# Tuning a minibinder against a VOC family protein

The starting design is an 86-residue minibinder that lays its first helix across the β-sheet of a VOC family protein, while its own strands meet a neighboring target loop.

Target sequence: MKISTYLFFEDQSRAALTFYQQVLGGELEAMMTFADVPESEGLDVPPAYRDRIMHGCLRLENHLLMASDSMPGQPYEGIRGCSITLSPDSMADGERLFAALAEGGRVEMPLAQTFWALRFGSLVDRFGVSWMINCETP

Starting design: GPSEYPVELANEEAGFRATVLEVEPEGDYYIVKVRVEDPRRTRVFVLRVPKSRVIDFYRAMFALINAGDLEALLSFLRRYERRRRR

Modelled complex:
């Protein structure tokens, strides 16, 4: 059994997945727009939505990070009530990842030593995704 | 109108791919023909997908392809196969 993450954005899935590939690595295995899906009479896709992402996927070593953008007429409320935790193999990687993800976003808890971790911190990135970095290895 | 182009997604690590061959409206449904291929065999599904759920259908199908779970994909598609008399 495997767990995967599916994120929903208003219109930022391409930018978000591309950014996550730059920071985390991995391979973009899908980046399909609403225009790529077979057109049908029942799916009146406005021109402004044709380039929005219907399905995108970033394959990481042991995880899939997927995303898609909002459909016309669907209210978008942001990403709330969740956080993605990264457990880097070293403090150096933890510091690099935290700084990169925080760029353009906001730090909620600065990356620092805690009673349970050599480095822990939390942030919300520029796309509104919450992250935690928890490093227990030097 | 009708689908202009096939949409294909492959999982190279798992060794299979799926292609949406055509989509035709039928009342409140789309009739979606999907071909699933691996090195050993090819299967073609004729699916009846509610118009109101077709984007969710595509998202689920493509997510299962990215996950590389061929059996889950086949099971998922069978839920939408056109009903046959017994």
């Amino acid at each position: 059994m495997k767990i995967s993450t599916y994120l929903f954005f208003e219109d930022q899935s391409r930018a978000a997945l591309t950014f996550y590939q730059q920071v985390l690595g991995g391979e973009l295995e899908a980046m399909m727009t609403f225009a790529d899906v077979p057109e049908s009479e029942g799916l009146d896709v406005p021109p402004a939505y044709r380039d929005r992402i219907m399905h995108g996927c970033l394959r990481l070593e042991n995880h899939l990070l997927m995303a898609s953008d909002s459909m016309p007429g669907q209210p978008y409320e942001g990403i709330r009530g969740c956080s993605i935790t990264l457990s880097p193999d070293s403090m150096a990687d933890g510091e690099r990842l935290f700084a990169a993800l925080a760029e353009g976003g906001r730090v909620e808890m600065p990356l620092a030593q805690t009673f349970w971790a050599l480095r822990f911190g939390s942030l919300v990135d520029r796309f509104g995704v919450s992250w935690m970095i928890n490093c227990e290895t030097p | 109108g009708p689908s202009e182009y096939p949409v294909e997604l492959a999982n190279e690590e798992a060794g299979f791919r799926a292609t949406v061959l055509e989509v035709e409206p039928e009342g409140d449904y789309y009739i979606v023909k999907v071909r699933v291929e691996d090195p050993r065999r090819t299967r073609v599904f004729v699916l009846r997908v509610p118009k109101s759920r077709v984007i969710d259908f595509y998202r689920a199908m493509f997510a299962l392809i990215n996950a590389g779970d061929l059996e889950a994909l086949l099971s998922f598609l069978r839920r939408y196969e056109r009903r046959r008399r017994r």

On the binder's helix, I55, Y58 and F62 gather around target M54, and R59 and N66 supply hydrogen bonds. Binder V7, V20 and V23 meet target P38 in the loop. Both chains have an R59, and substitutions always refer to the binder. All structures and outcomes here are computed predictions, untested by experiment.

## The helix over the target's sheet

In round 1, V7F/I55G/F62Y lowers predicted affinity relative to the start, which remains the working design. Binder Y62 keeps the phenylalanine's partners, but F7 loses target V37, and G55 gives up target F34 and M54. Glycine removes packing surface and tends to destabilize helices, making it a plausible culprit.

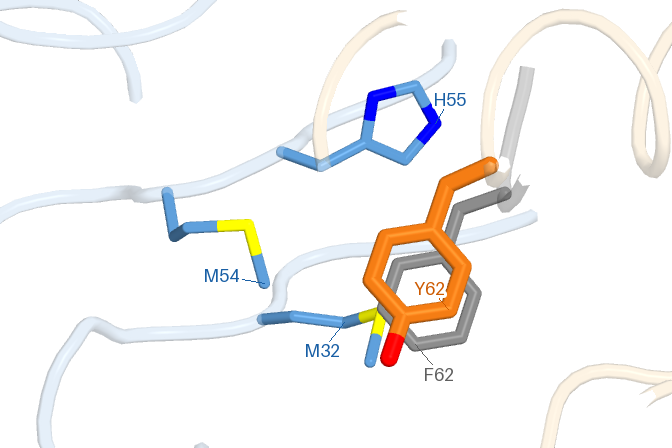
F62Y is shown with the old side chain in gray, the new one in orange, and target M32, M54 and H55 in blue. Here and below, any dashes link polar atoms that lie close in one sampled model; the text counts only contacts that most of the models share.

Round 2, S3T/N11A/Y58H, makes for a worse predicted binder. Binder T3 leaves target P38, and A11 loses a faint contact with target R59. Binder H58 still meets target V37 and M54, though its smaller, more polar ring may suit them less well.

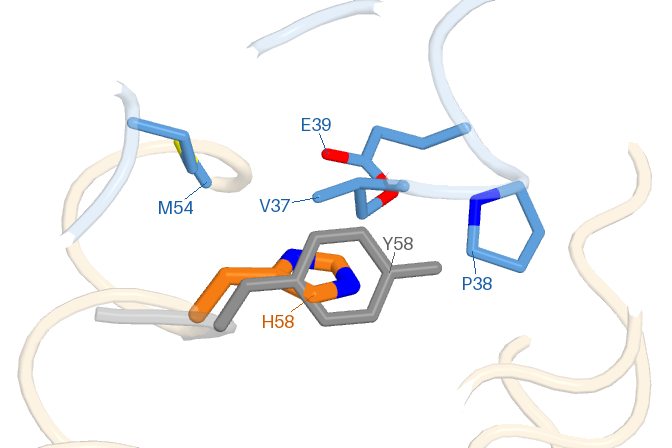
Y58H is shown beside target V37, P38, E39 and M54.

For L9M/Y58N/R59K in round 3, the computed binding verdict is strongly unfavorable. The variant cannot be placed reliably, so its contacts are unknown. Previously, binder L9 and Y58 covered hydrophobic surface, while binder R59 hydrogen-bonded to target S68 and the backbone of M54 and D69.

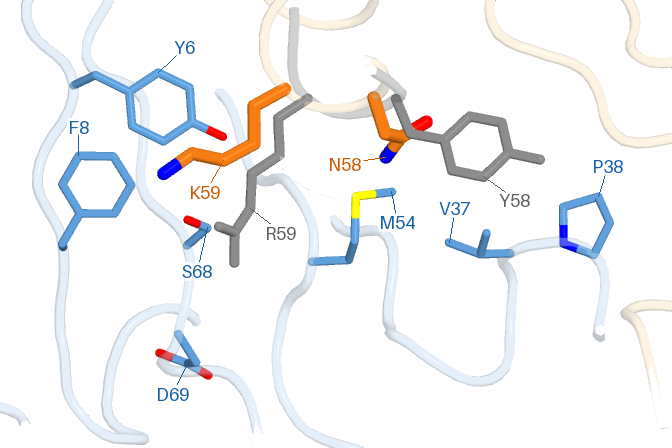
R59K and Y58N are laid onto the earlier pose near target V37, M54, S68 and D69.

With the working design as the baseline, round 4's G1S/Y58M/R59L sharply lowers predicted affinity. Again no dependable pose emerges. Leucine cannot form arginine's side-chain hydrogen bonds and methionine lacks tyrosine's ring, so either loss could contribute.

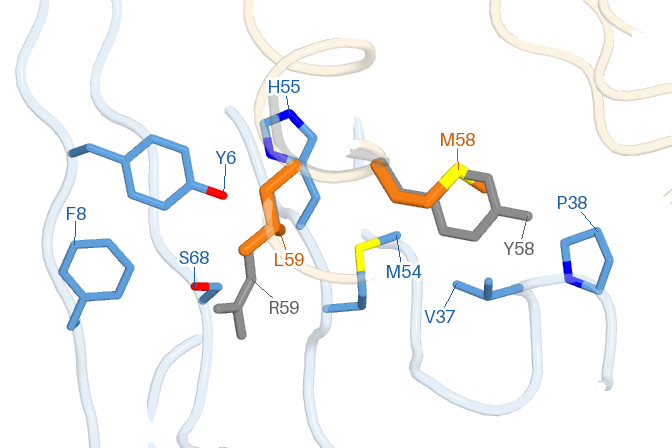
R59L and Y58M are laid onto the earlier pose near target Y6, F8, V37, M54 and S68.

## The two R59 sites and their neighbors

Round 5, N11Y/E13D, makes for an essentially unchanged binder in the prediction and is not kept. Binder Y11 gains packing against target E29 and R59, while the shorter D13 loses the salt bridge to that arginine. The effects may cancel, or both may be small.

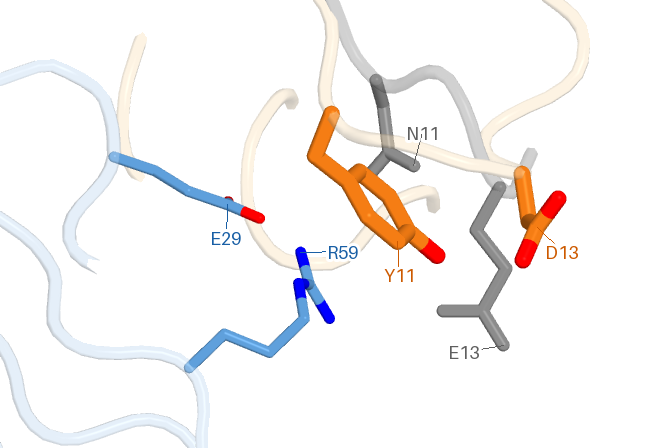
N11Y and E13D are shown with target E29 and R59.

For E8A/R59H in round 6, the modelled binding verdict is unfavorable. Binder position 8 only grazes target M32 either way. Binder H59 keeps the hydrogen bonds to target S68 and M54 and rests against Y6 and F8, but loses the bond to D69's backbone, perhaps for lack of reach.

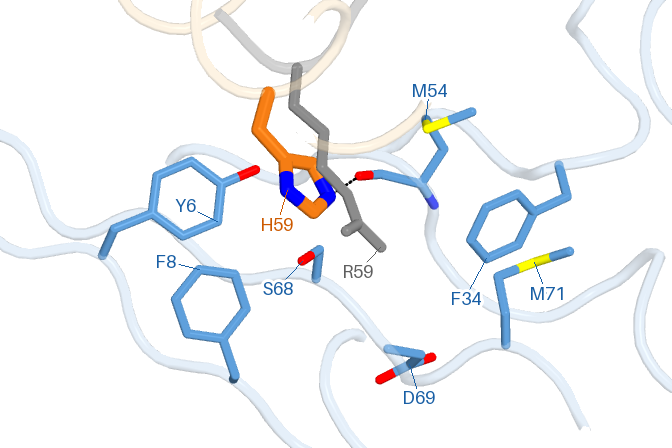
R59H is shown among target Y6, F8, M54, S68 and D69.

Relative to the working design, E13R/N66S/A67M in round 7 raises predicted affinity, and all three are carried forward. Where binder A67 only brushed target L64, methionine lies against both L64 and M66, a plausible hydrophobic gain. Binder S66 preserves the hydrogen bonds to target H55 and R59. Binder R13 trades its salt bridge for a like charge beside target R59, suggesting that the bridge is dispensable. No single substitution can be credited.

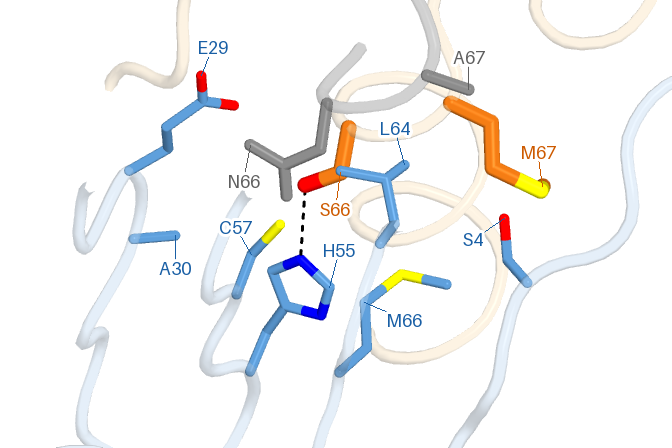
N66S and A67M are shown near target H55, C57, L64 and M66.

Round 8, E8D/R59L/A63S, is expected to make a worse binder. Binder L59 touches target Y6 and M71 but forfeits hydrogen bonds to S68, Q74 and the D69 backbone. Binder S63 loosens the contact with target Y6, and D8 stays marginal. The lost polar bonds are a likely cost.

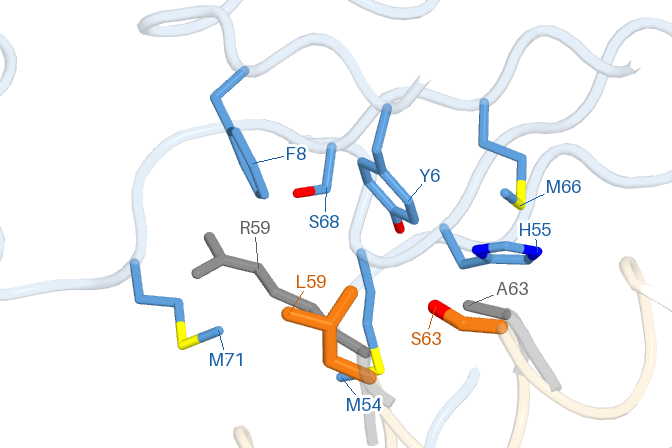
R59L and A63S are shown near target Y6, M66, S68 and M71.

## The rim and center of the interface

For Y5R/I55R/A72E in round 9, the predicted binding verdict is favorable, and the set joins the working design. Binder R55 retains isoleucine's contacts with target F34 and M71, presumably through its hydrocarbon stem. Binder R5 only skims target P38, and E72, on the second helix, has no lasting contact. Binder Y30 gains contacts with target S40 and E41. Added positive charge may suit this acidic loop, though the substituted residues' contacts do not explain the gain.

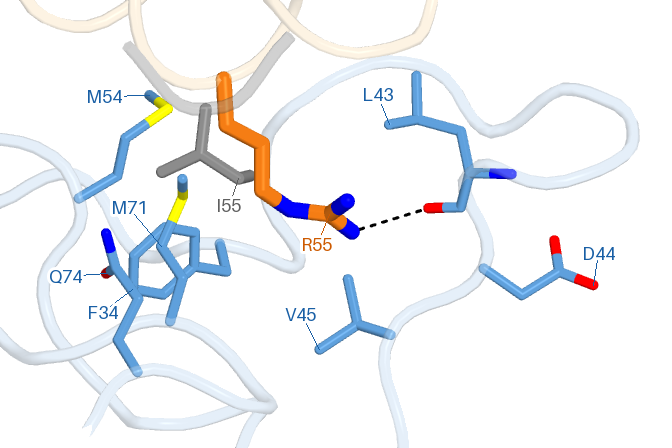
I55R is shown near target F34, L43, D44 and M71.

Compared with that design, L9P/F62V/S66D in round 10 greatly lowers predicted affinity and leaves no trustworthy pose. Proline may disrupt the binder's first strand, valine removes the ring that covered target M32, M54 and H55, and aspartate brings a charge beside target C57. Any of these could be costly.

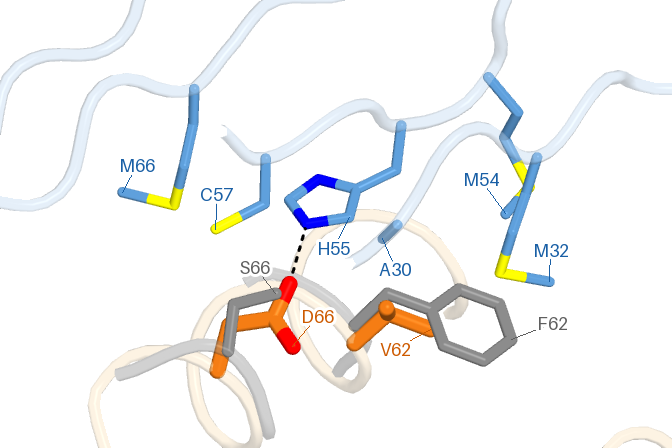
S66D and F62V are laid onto the earlier pose near target M32, M54, H55 and C57.

Round 11, P6E/I65V, makes for a better predicted binder, and both substitutions are kept. Binder E6, in a loop, comes into fleeting contact with target D36 and P38, while helix position 65 has no steady partner before or after. The contacts do not account for this improvement.

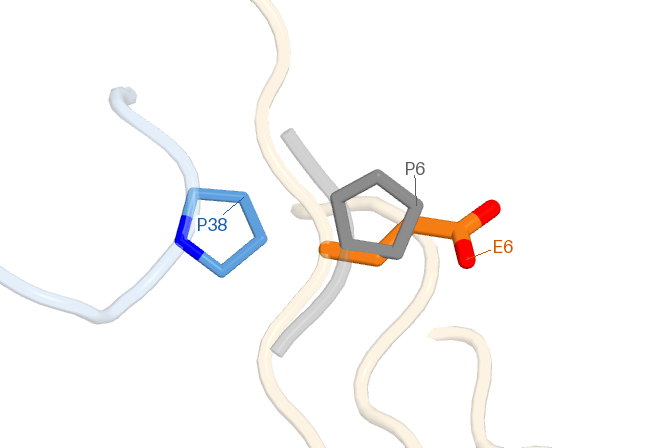
P6E is shown beside target P38.

For V20S/Y30R/F62V in round 12, the computed binding verdict is strongly unfavorable. On the binder's strands, R30 keeps tyrosine's loop contacts and adds a hydrogen bond to target S40, but S20 nearly lets go of P38. On the helix, V62 no longer reaches target M54. Lost hydrophobic packing probably outweighs the new bond.

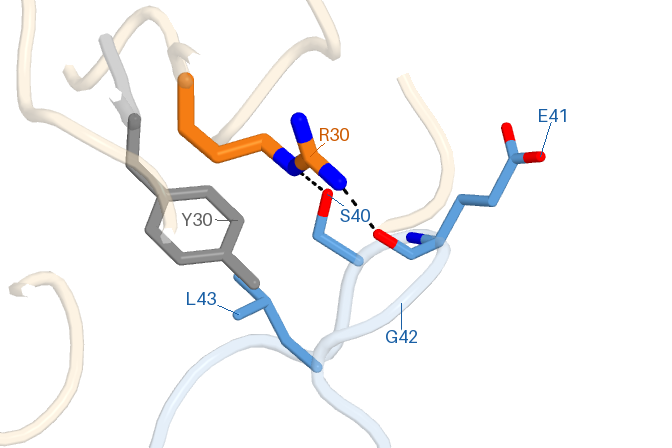
Y30R is shown along target S40, E41, G42 and L43.

## The helix face around target M54 and S68

With the working design as the baseline, R13Q/R59V in round 13 lowers predicted affinity. Binder Q13 replaces the like-charge pairing at target R59 with a hydrogen bond, which looks helpful. However, binder V59 retains only target Y6, losing F8 and S68. Binder R55 picks up bonds to target S68 and D69, apparently without making up the difference.

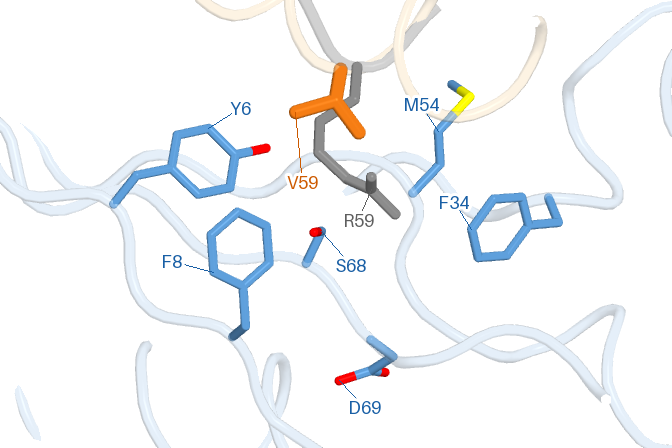
R59V is shown among target Y6, F8, S68 and D69.

Round 14, P25S/F62I, makes for a much worse predicted binder. Binder position 25 stays at the fringe of the target loop. Like valine, binder I62 loses target M54 and the backbone hydrogen bond to H55. A β-branched side chain probably both covers this patch poorly and sits less comfortably in a helix.

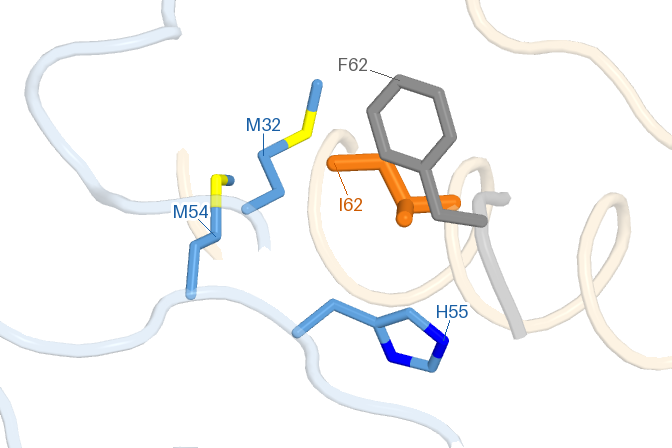
F62I is shown with target M32, M54 and H55.

For R13K/F62L/A63R in round 15, the modelled binding verdict is unfavorable. Binder K13 and L62 keep their predecessors' contacts, including leucine's with target M54, which may explain why the drop is smaller than with valine or isoleucine. Binder R63 adds target M66, but binder R59 loses Y6 and F8, possibly through crowding by the new arginine one turn away.

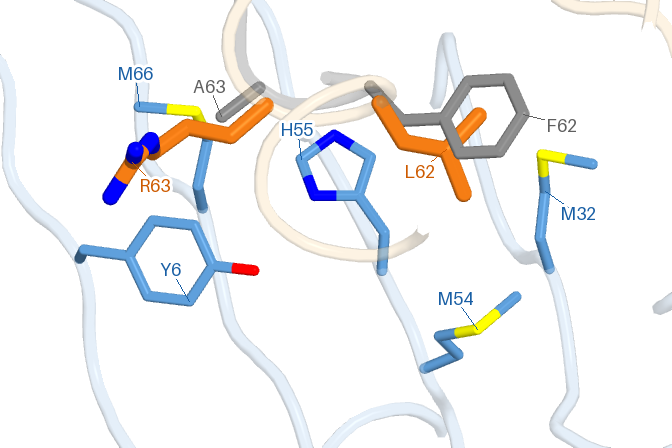
F62L and A63R are shown near target Y6, M32, M54, H55 and M66.

Relative to the working design, R55K/Y58H in round 16 lowers predicted affinity. Binder K55 keeps target M71 but loses F34 and the hydrogen bond that arginine now makes to L43's backbone, hinting that charge alone is insufficient. Binder H58 again holds target V37 and M54, yet may share the blame.

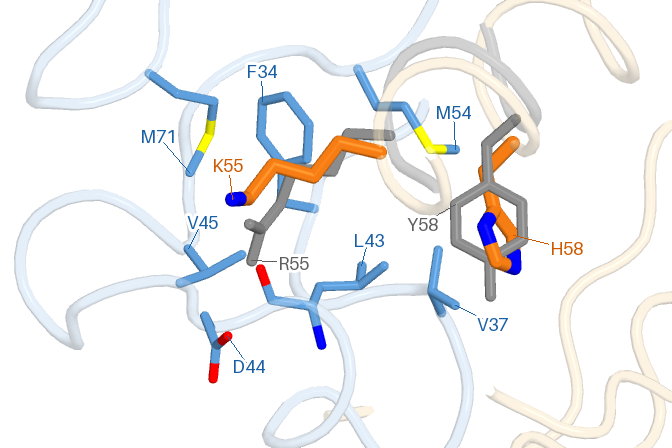
R55K and Y58H are shown near target F34, V37, L43, M54 and M71.

## The interface as a whole

The best design is the one from round 11. It carries Y5R/P6E/E13R/I55R/I65V/N66S/A67M/A72E and is predicted to bind far better than the start, with a confidently modelled interface.

Final design: GPSEREVELANERAGFRATVLEVEPEGDYYIVKVRVEDPRRTRVFVLRVPKSRVRDFYRAMFALVSMGDLEELLSFLRRYERRRRR

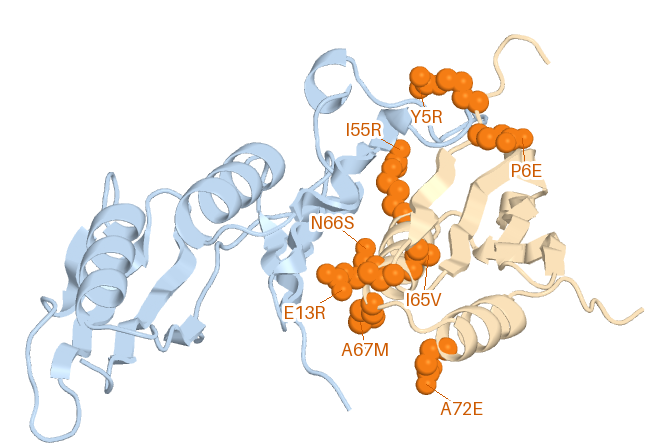
The final complex shows the target in pale blue and the binder in pale orange, with side chains that differ from the start as orange spheres.

Because substitutions always come in groups, preferences at single positions are inferences. The predictions favor a binder helix with aromatic Y58 and F62 over target V37, M32, M54 and H55, and with arginine at 59 to lie against target Y6 and F8 while hydrogen-bonding to S68. Around that core, they favor arginine at binder position 55 by target F34 and L43, a small alanine at 63, a neutral hydrogen-bonding residue at 66, and a long hydrophobic side chain at 67 over target L64 and M66.

On the binder's strands, the favored designs keep hydrophobic V7, L9, V20 and V23, with Y30 along the target loop, and do without a salt bridge at 13. The predictions argue against glycine at binder position 55, giving up tyrosine at 58 or arginine at 59, and especially β-branched residues at 62.